The target is the DUF3558 domain-containing protein from a Vulcanimicrobiota bacterium.

Target sequence: MMRRIAGLLALLLSACTPPSPAPKDWHAIAGETDAWSSGSGTRLQEYRLTATPFSGGLQDLASQVTIDVLTRHRGARLEGSTPLQSCPGAAGVARFRLPGERRLDEAFSVRRGHAVRVTYVHPAGITGDPAALEAMKSSLCALTAGVPNQ

Starting minibinder: RRRRSRAIDEAFERFFSSDEALEKFMRSLEGMSRDELREILEMILNYLRRQQEKRRKKDEEDSPEAWIIFQRALRVIAALQDLIEKKEREQQ

The predicted pose of the binder on its target:
Amino acid sequence: MMRRIAGLLALLLSACTPPSPAPKDWHAIAGETDAWSSGSGTRLQEYRLTATPFSGGLQDLASQVTIDVLTRHRGARLEGSTPLQSCPGAAGVARFRLPGERRLDEAFSVRRGHAVRVTYVHPAGITGDPAALEAMKSSLCALTAGVPNQ
Amino acid sequence: RRRRSRAIDEAFERFFSSDEALEKFMRSLEGMSRDELREILEMILNYLRRQQEKRRKKDEEDSPEAWIIFQRALRVIAALQDLIEKKEREQQ
Repeated sequence: MMRRIAGLLALLLSACTPPSPAPKDWHAIAGETDAWSSGSGTRLQEYRLTATPFSGGLQDLASQVTIDVLTRHRGARLEGSTPLQSCPGAAGVARFRLPGERRLDEAFSVRRGHAVRVTYVHPAGITGDPAALEAMKSSLCALTAGVPNQ
Repeated sequence: RRRRSRAIDEAFERFFSSDEALEKFMRSLEGMSRDELREILEMILNYLRRQQEKRRKKDEEDSPEAWIIFQRALRVIAALQDLIEKKEREQQ
């Protein structure tokens, strides 16, 4: 039996499920759920997707994510909070400068009683890896209410 | 739990009640030490967290007043961060 078969079945079921929410060609971070990375050292990029129970609107969530990031990341500076360009009526993004020439983009939406959040940490010198931006659009815009697309 | 947190919340509500009160509060920060500024920053973040939790527990909609207070608090946070960075450079 059965550990290897269970492991194989889990892998096979993953292959039969909807496409991964991961940025294309990024690598799963060992020991973490729905977290991926690309690059290394000063070029390291990290992408994390979470969904947690939440009762409130998009503006409430915007405030919560701003407070959370400022609390968790000593030295983080809020640079702006705007609608997410790919789905401006359904999702938002708060952008932060971090110490060490890095940035954190927290993108978020509210769907079916859940806060769906993407935390994207990247070097300050890039505007955003296309793979991360497309994954963000797919996870946040497709999950928002009023969009019939999966 | 903390009798102090209620008094702190009432003080911050007063400071964030108008642009005039906000400006007076921000001027008072200029004389504070780096460590005092960091304590104020933490107190504001804790205040904002408590206010958001309180509204969720009462199932209240965000009001325009709550949004204005939040925006004013963000301006103070940015000013605190500027002052802390300035004091850090002065220690070099």

Every structure and binding outcome here is a computed prediction, not a measurement.

## Candidate 1: L41Y/Q52I

In the binder's third helix, L41 has no steady target contact, while Q52 hydrogen-bonds to the backbone of target D60 and rests against Q64. The pair of mutations is predicted to boost binding and becomes the working design. Y41 only grazes target L70, but I52 lies against S63 and Q64, suggesting that nonpolar packing can make up for the lost hydrogen bond.

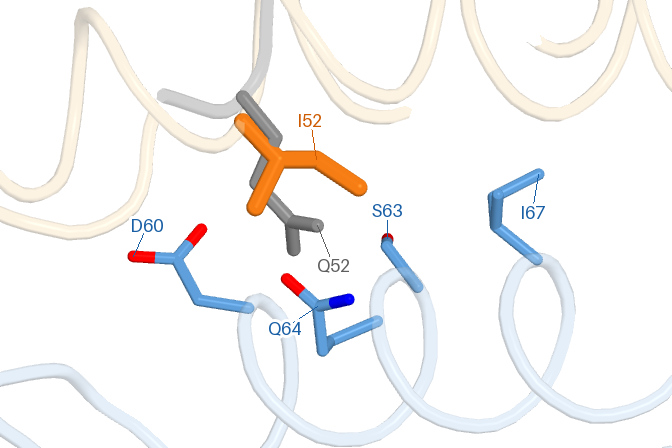
Q52I, with the old side chain gray, the new one orange, and target D60, S63, Q64 and I67 blue. Here and below, any dashes link polar atoms that lie close in one sampled model; a bond that most other predictions lack is treated as absent in the text.

## Candidate 2: R50N/K54R

Neither R50 nor K54, both in binder helix 3, steadily touches the target. This candidate underperforms badly in silico. The replacements make no steady contact either, so the interface offers no explanation.

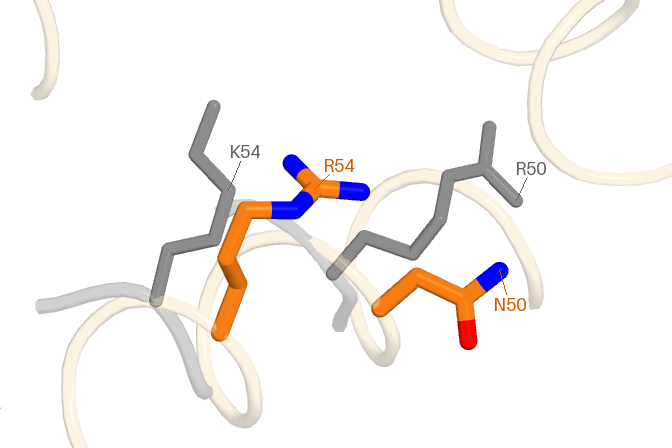
R50N and K54R, with no target residue near enough to draw.

## Candidate 3: L48I/Q81N/D82Q

Binder L48 sits against target I67. In helix 4, Q81 hydrogen-bonds to the backbone of target A76, and D82 forms a salt bridge with R77. The changes are predicted to be strongly deleterious, leaving no reliable binding mode. Altered branching at 48, shorter reach at 81 and lost charge at 82 could each contribute.

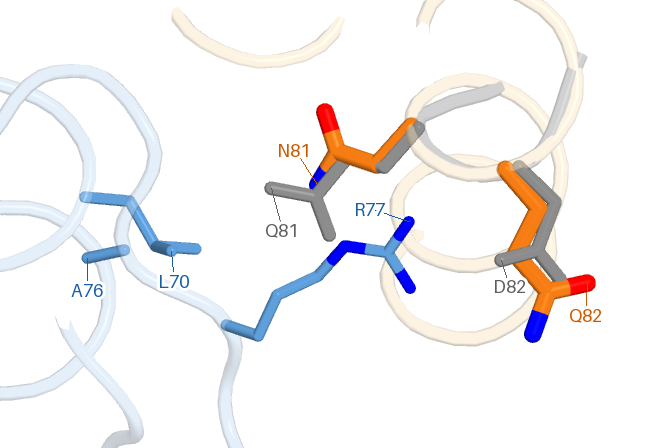
Q81N and D82Q laid onto the earlier pose, beside target L70, A76 and R77.

## Candidate 4: R49A/F70D

Binder R49 contacts target I67 and hydrogen-bonds to T71, while F70, in helix 4, covers target S63, T66 and I67. The substitutions are predicted to destabilize the complex severely. A49 only brushes I67, and D70 puts a negative charge near target D60. Trading a broad aromatic surface for charge repulsion is a likely cause.

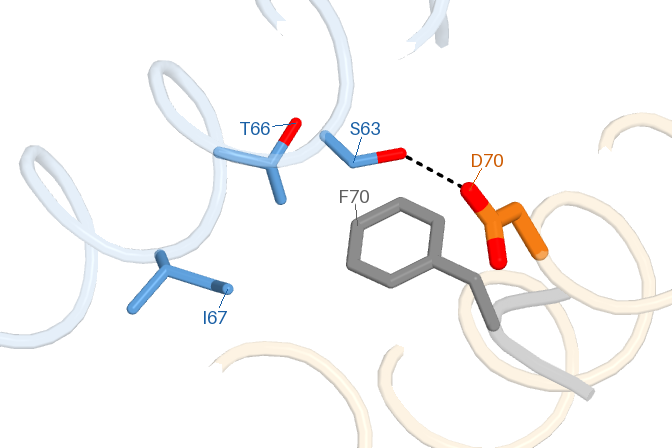
F70D with target S63, T66 and I67.

## Candidate 5: R55E/D62E/D82M

Binder R55 and D82 form salt bridges with target D60 and R77, respectively, and loop residue D62 also lies near D60. Predicted binding is greatly diminished, and the binder cannot be placed with confidence. Reversing one charge and removing another plausibly undoes both pairings.

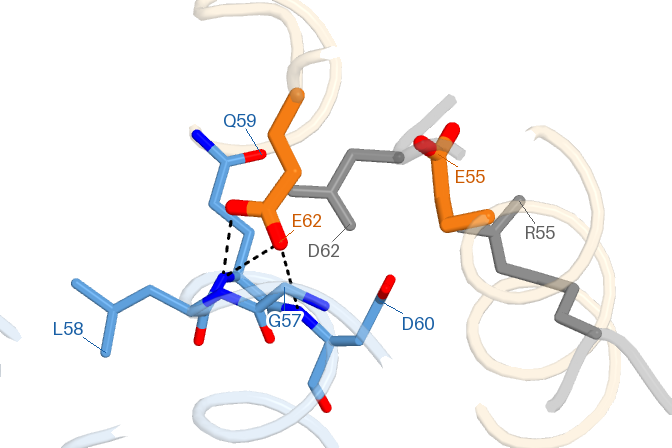
D62E and R55E with target G57, L58, Q59 and D60.

## Candidate 6: Y41F/Q81R

Binder Y41 lightly touches target L70, and Q81 bonds to the A76 backbone while leaning on R77. This combination is predicted to be very harmful. No dependable pose emerges, though an arginine beside target R77 could be repelled, and the lost tyrosine hydroxyl may also matter.

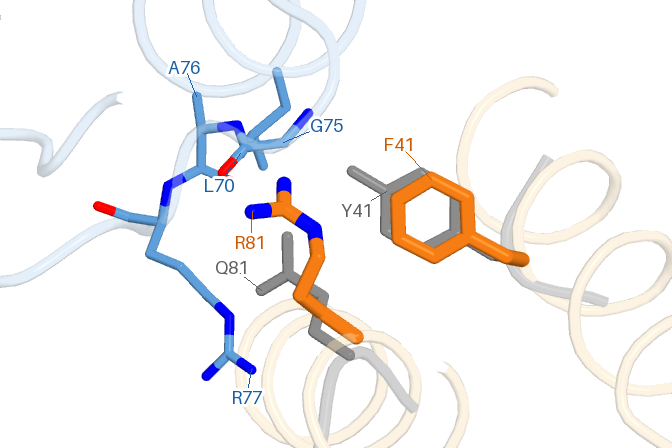
Q81R and Y41F laid onto the earlier pose, near target L70, G75, A76 and R77.

## Candidate 7: L45P/F70Y

Binder L45 meets target L70 from helix 3, and F70 lies across target S63, T66 and I67. In silico, the candidate underperforms by a wide margin and its placement is uncertain. Proline tends to break helices, so the added hydroxyl at 70 cannot be blamed on this evidence alone.

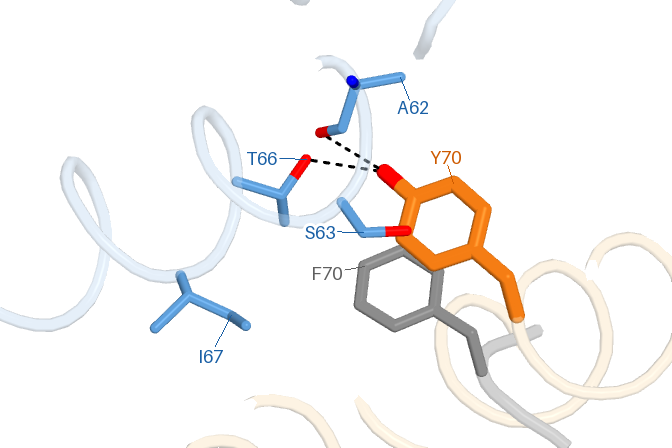
F70Y with target A62, S63, T66 and I67.

## Candidate 8: L48H/R49K

Binder L48 and R49 both contact target I67, and R49 also bonds to T71. Replacing them is predicted to diminish binding sharply. H48 and K49 only skim I67, and the T71 bond is gone. Polar histidine is probably a poor partner for isoleucine, though the mutations are not separated.

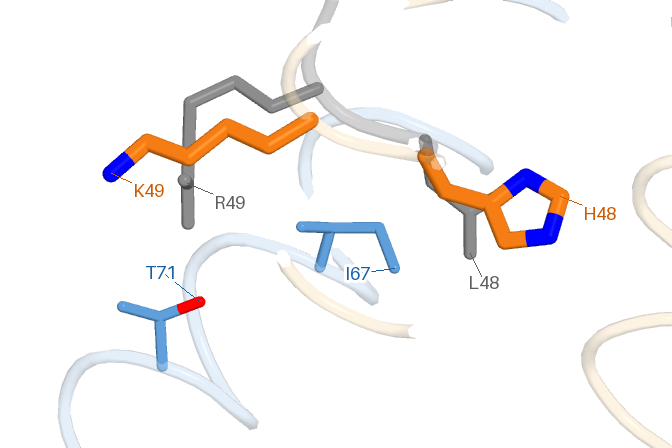
R49K and L48H with target I67 and T71.

## Candidate 9: R27K/N46I

R27, in binder helix 2, and N46, in helix 3, lack steady target contacts. The mutations are predicted to stabilize the complex, and both enter the working design. Neither new residue engages the target, but binder R49 gains a salt bridge with target D68, and binder D62 now meets G57 and bonds to the Q59 backbone. The effect appears indirect, perhaps through better seating of the binder.

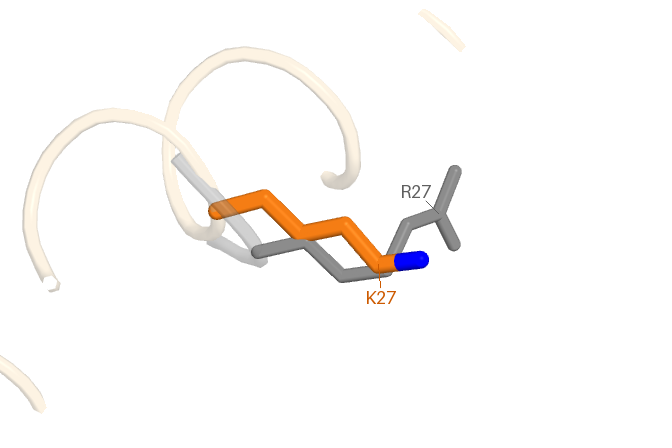
R27K, with no target residue close enough to show.

## Candidate 10: R38Y/R55Q/S63Y

Binder R38 sits near the like-charged target R74, R55 pairs with target D60, and the binder's loop residue S63 grazes target Q59. A large loss of binding is predicted. Y38 hardly reaches R74, Q55 and Y63 make no steady contact, and binder D62 lets go of G57 and Q59. These losses may outweigh any relief from repulsion.

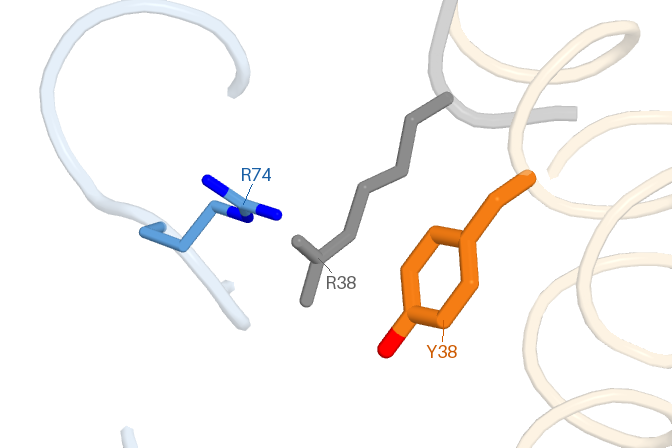
R38Y beside target R74.

## Candidate 11: K54R/Q71N

Binder K54 and helix 4 residue Q71 have no steady partners on the target. The pair is predicted to be highly deleterious. The replacements find no partners either, and although binder W67 gains a hydrogen bond to target Q59, D62 loses its hold on G57 and Q59. K54R has now featured in two large setbacks, for reasons its contacts do not reveal.

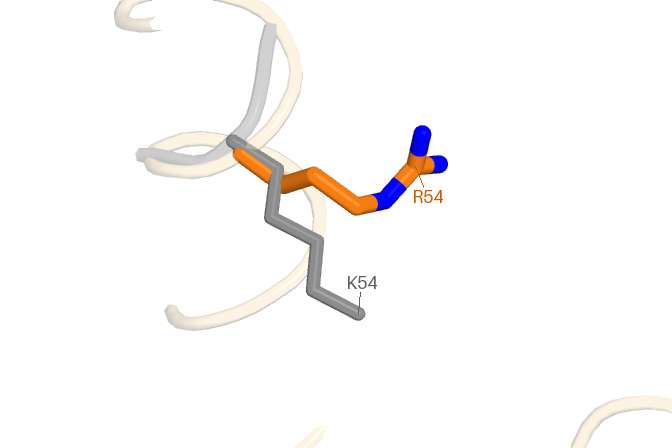
K54R, with no target residue within drawing range.

## Candidate 12: D59N/F70R

Binder loop residue D59 brushes target S55, while F70 covers target S63, T66 and I67. These mutations are predicted to destabilize the complex markedly. Yet N59 hydrogen-bonds to S55, and R70 pairs with D60, bonds to S63 and still touches I67. Binder R56 loses target F54, and D62 loses G57. New polar bonds apparently cannot replace the fit that phenylalanine and the loop provided.

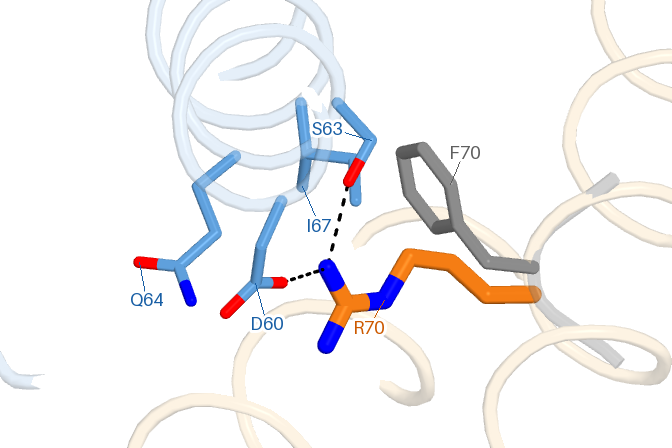
F70R with target D60, S63, Q64 and I67, the old binder laid onto the new pose.

## Candidate 13: S63T/A78M

Binder S63 makes glancing contact with target Q59, as does helix 4 residue A78 with target R77. The candidate falls far short of the working design in silico. T63 has no steady contact, and M78 reaches target L78, but binder F70 loses I67 and binder I77 loses target L70. The bulkier methionine may push helix 4 off its seat.

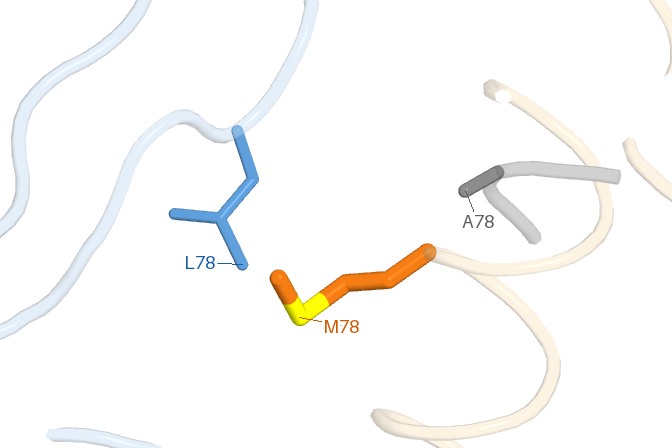
A78M next to target L78.

## Candidate 14: Q71N/A78M

Binder Q71 has no steady contact, and A78 just reaches target R77. Together the changes are predicted to be very harmful. N71 and M78 only graze target S63 and L78, while binder R49 and D62 lose hydrogen bonds to T71 and the D60 backbone. Both mutations appeared in earlier setbacks, so either could be responsible.

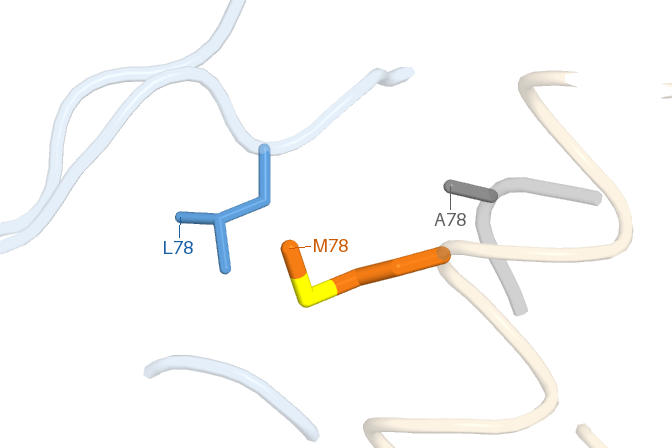
A78M with target L78.

## Candidate 15: R49A/R56K/D59G

Binder R49 engages target I67, D68 and T71. R56 rests on target F54 and shares a backbone hydrogen bond with S55, which binder D59 brushes. The trio is predicted to be beneficial and becomes the working design. A49 keeps only a faint touch on I67 and G59 has no steady contact, but K56 hydrogen-bonds to target Q64. Binder E61 gains contact with G56 and D62 adds a backbone bond to D60, although R55 loses its salt bridge. Glycine may let the loop settle closer. Since R49A is tolerated here, F70D looks the likelier culprit in candidate 4.

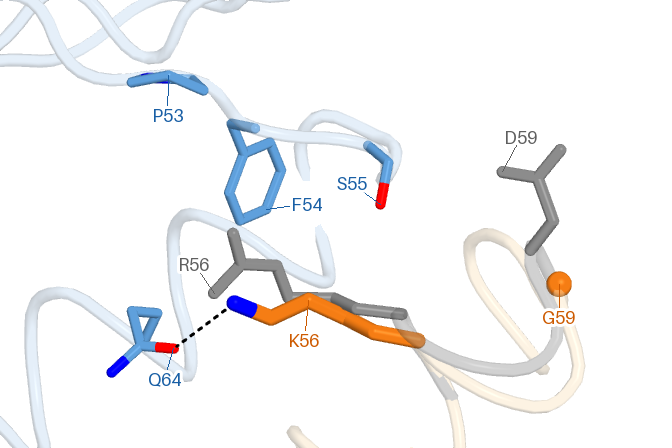
R56K and D59G with target P53, F54, S55 and Q64.

## Candidate 16: L45I/E61R/E85R

Binder L45 contacts target L70, loop residue E61 lies against G56, and E85, in helix 4, pairs with R77. The set is predicted to be neutral, so the working design stands. I45 touches both I67 and L70, and R61 bonds to the backbone of S55 and G56, but R85 faces R77 with a like charge. Gains and losses may cancel.

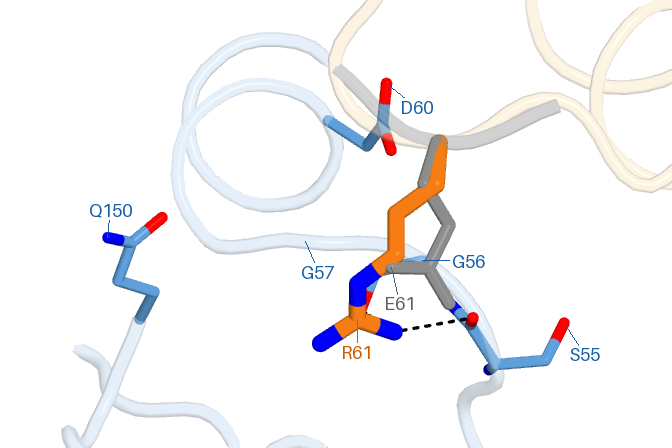
E61R with target S55, G56, G57, D60 and Q150.

## Candidate 17: A66S/A78M

Neither helix 4 alanine steadily contacts the target in the working design. Mutating them is predicted to diminish binding greatly. S66 bonds to target Q59 and M78 lies against L78 and E79, but binder E61 and D62 lose contacts with G56 and D60. All three A78M candidates fare poorly, suggesting that bulk here disturbs the wider interface, though it is never tested alone.

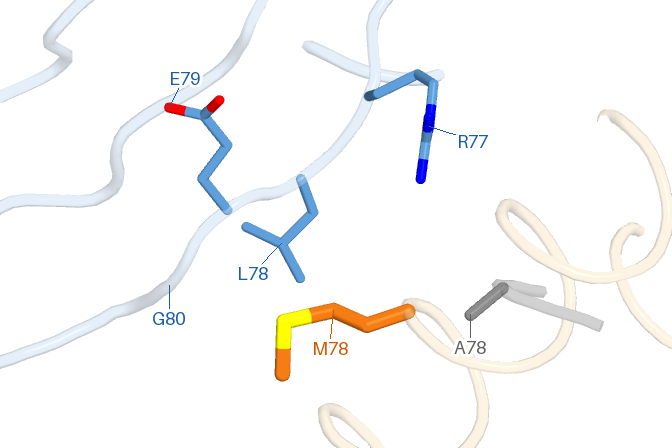
A78M with target R77, L78, E79 and G80.

## What the predictions favor

The best design is candidate 15, which carries R27K/L41Y/N46I/R49A/Q52I/R56K/D59G and far outperforms the starting binder in silico, with a confidently modelled interface.

Final sequence: RRRRSRAIDEAFERFFSSDEALEKFMKSLEGMSRDELREIYEMILIYLARQIEKRKKKGEEDSPEAWIIFQRALRVIAALQDLIEKKEREQQ

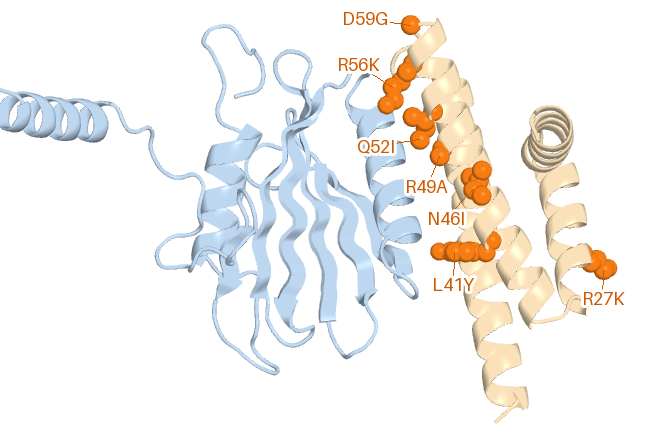
The final complex, with the target pale blue, the binder pale orange and the changed side chains as orange spheres.

The predictions favor nonpolar side chains along the target helix bearing S63, T66, I67 and L70. Binder L45, L48, I52, F70 and I77 cover this surface, flanked by W67 against target Q59 and A62 and by binder L74 against target L78. Leucine is the best-supported choice at 48 and phenylalanine at 70, while isoleucine appears acceptable at 45.

At one edge, the models favor K56 bonding to target Q64 and a loop containing G59, with D62 hydrogen-bonding to the target backbone from L58 to D60. At the other, they favor Q81 reaching the A76 backbone and an acidic D82 facing target R77. The salt bridges from binder positions 49, 55 and 85 seem more negotiable.

Because mutations come in groups, the cautions are inferences: avoid charge at binder position 70, proline in helix 3, bulk at 78, and the unexplained K54R and Q71N. Added contacts are not predicted to help when they come at the cost of the nonpolar core or the loop's grip.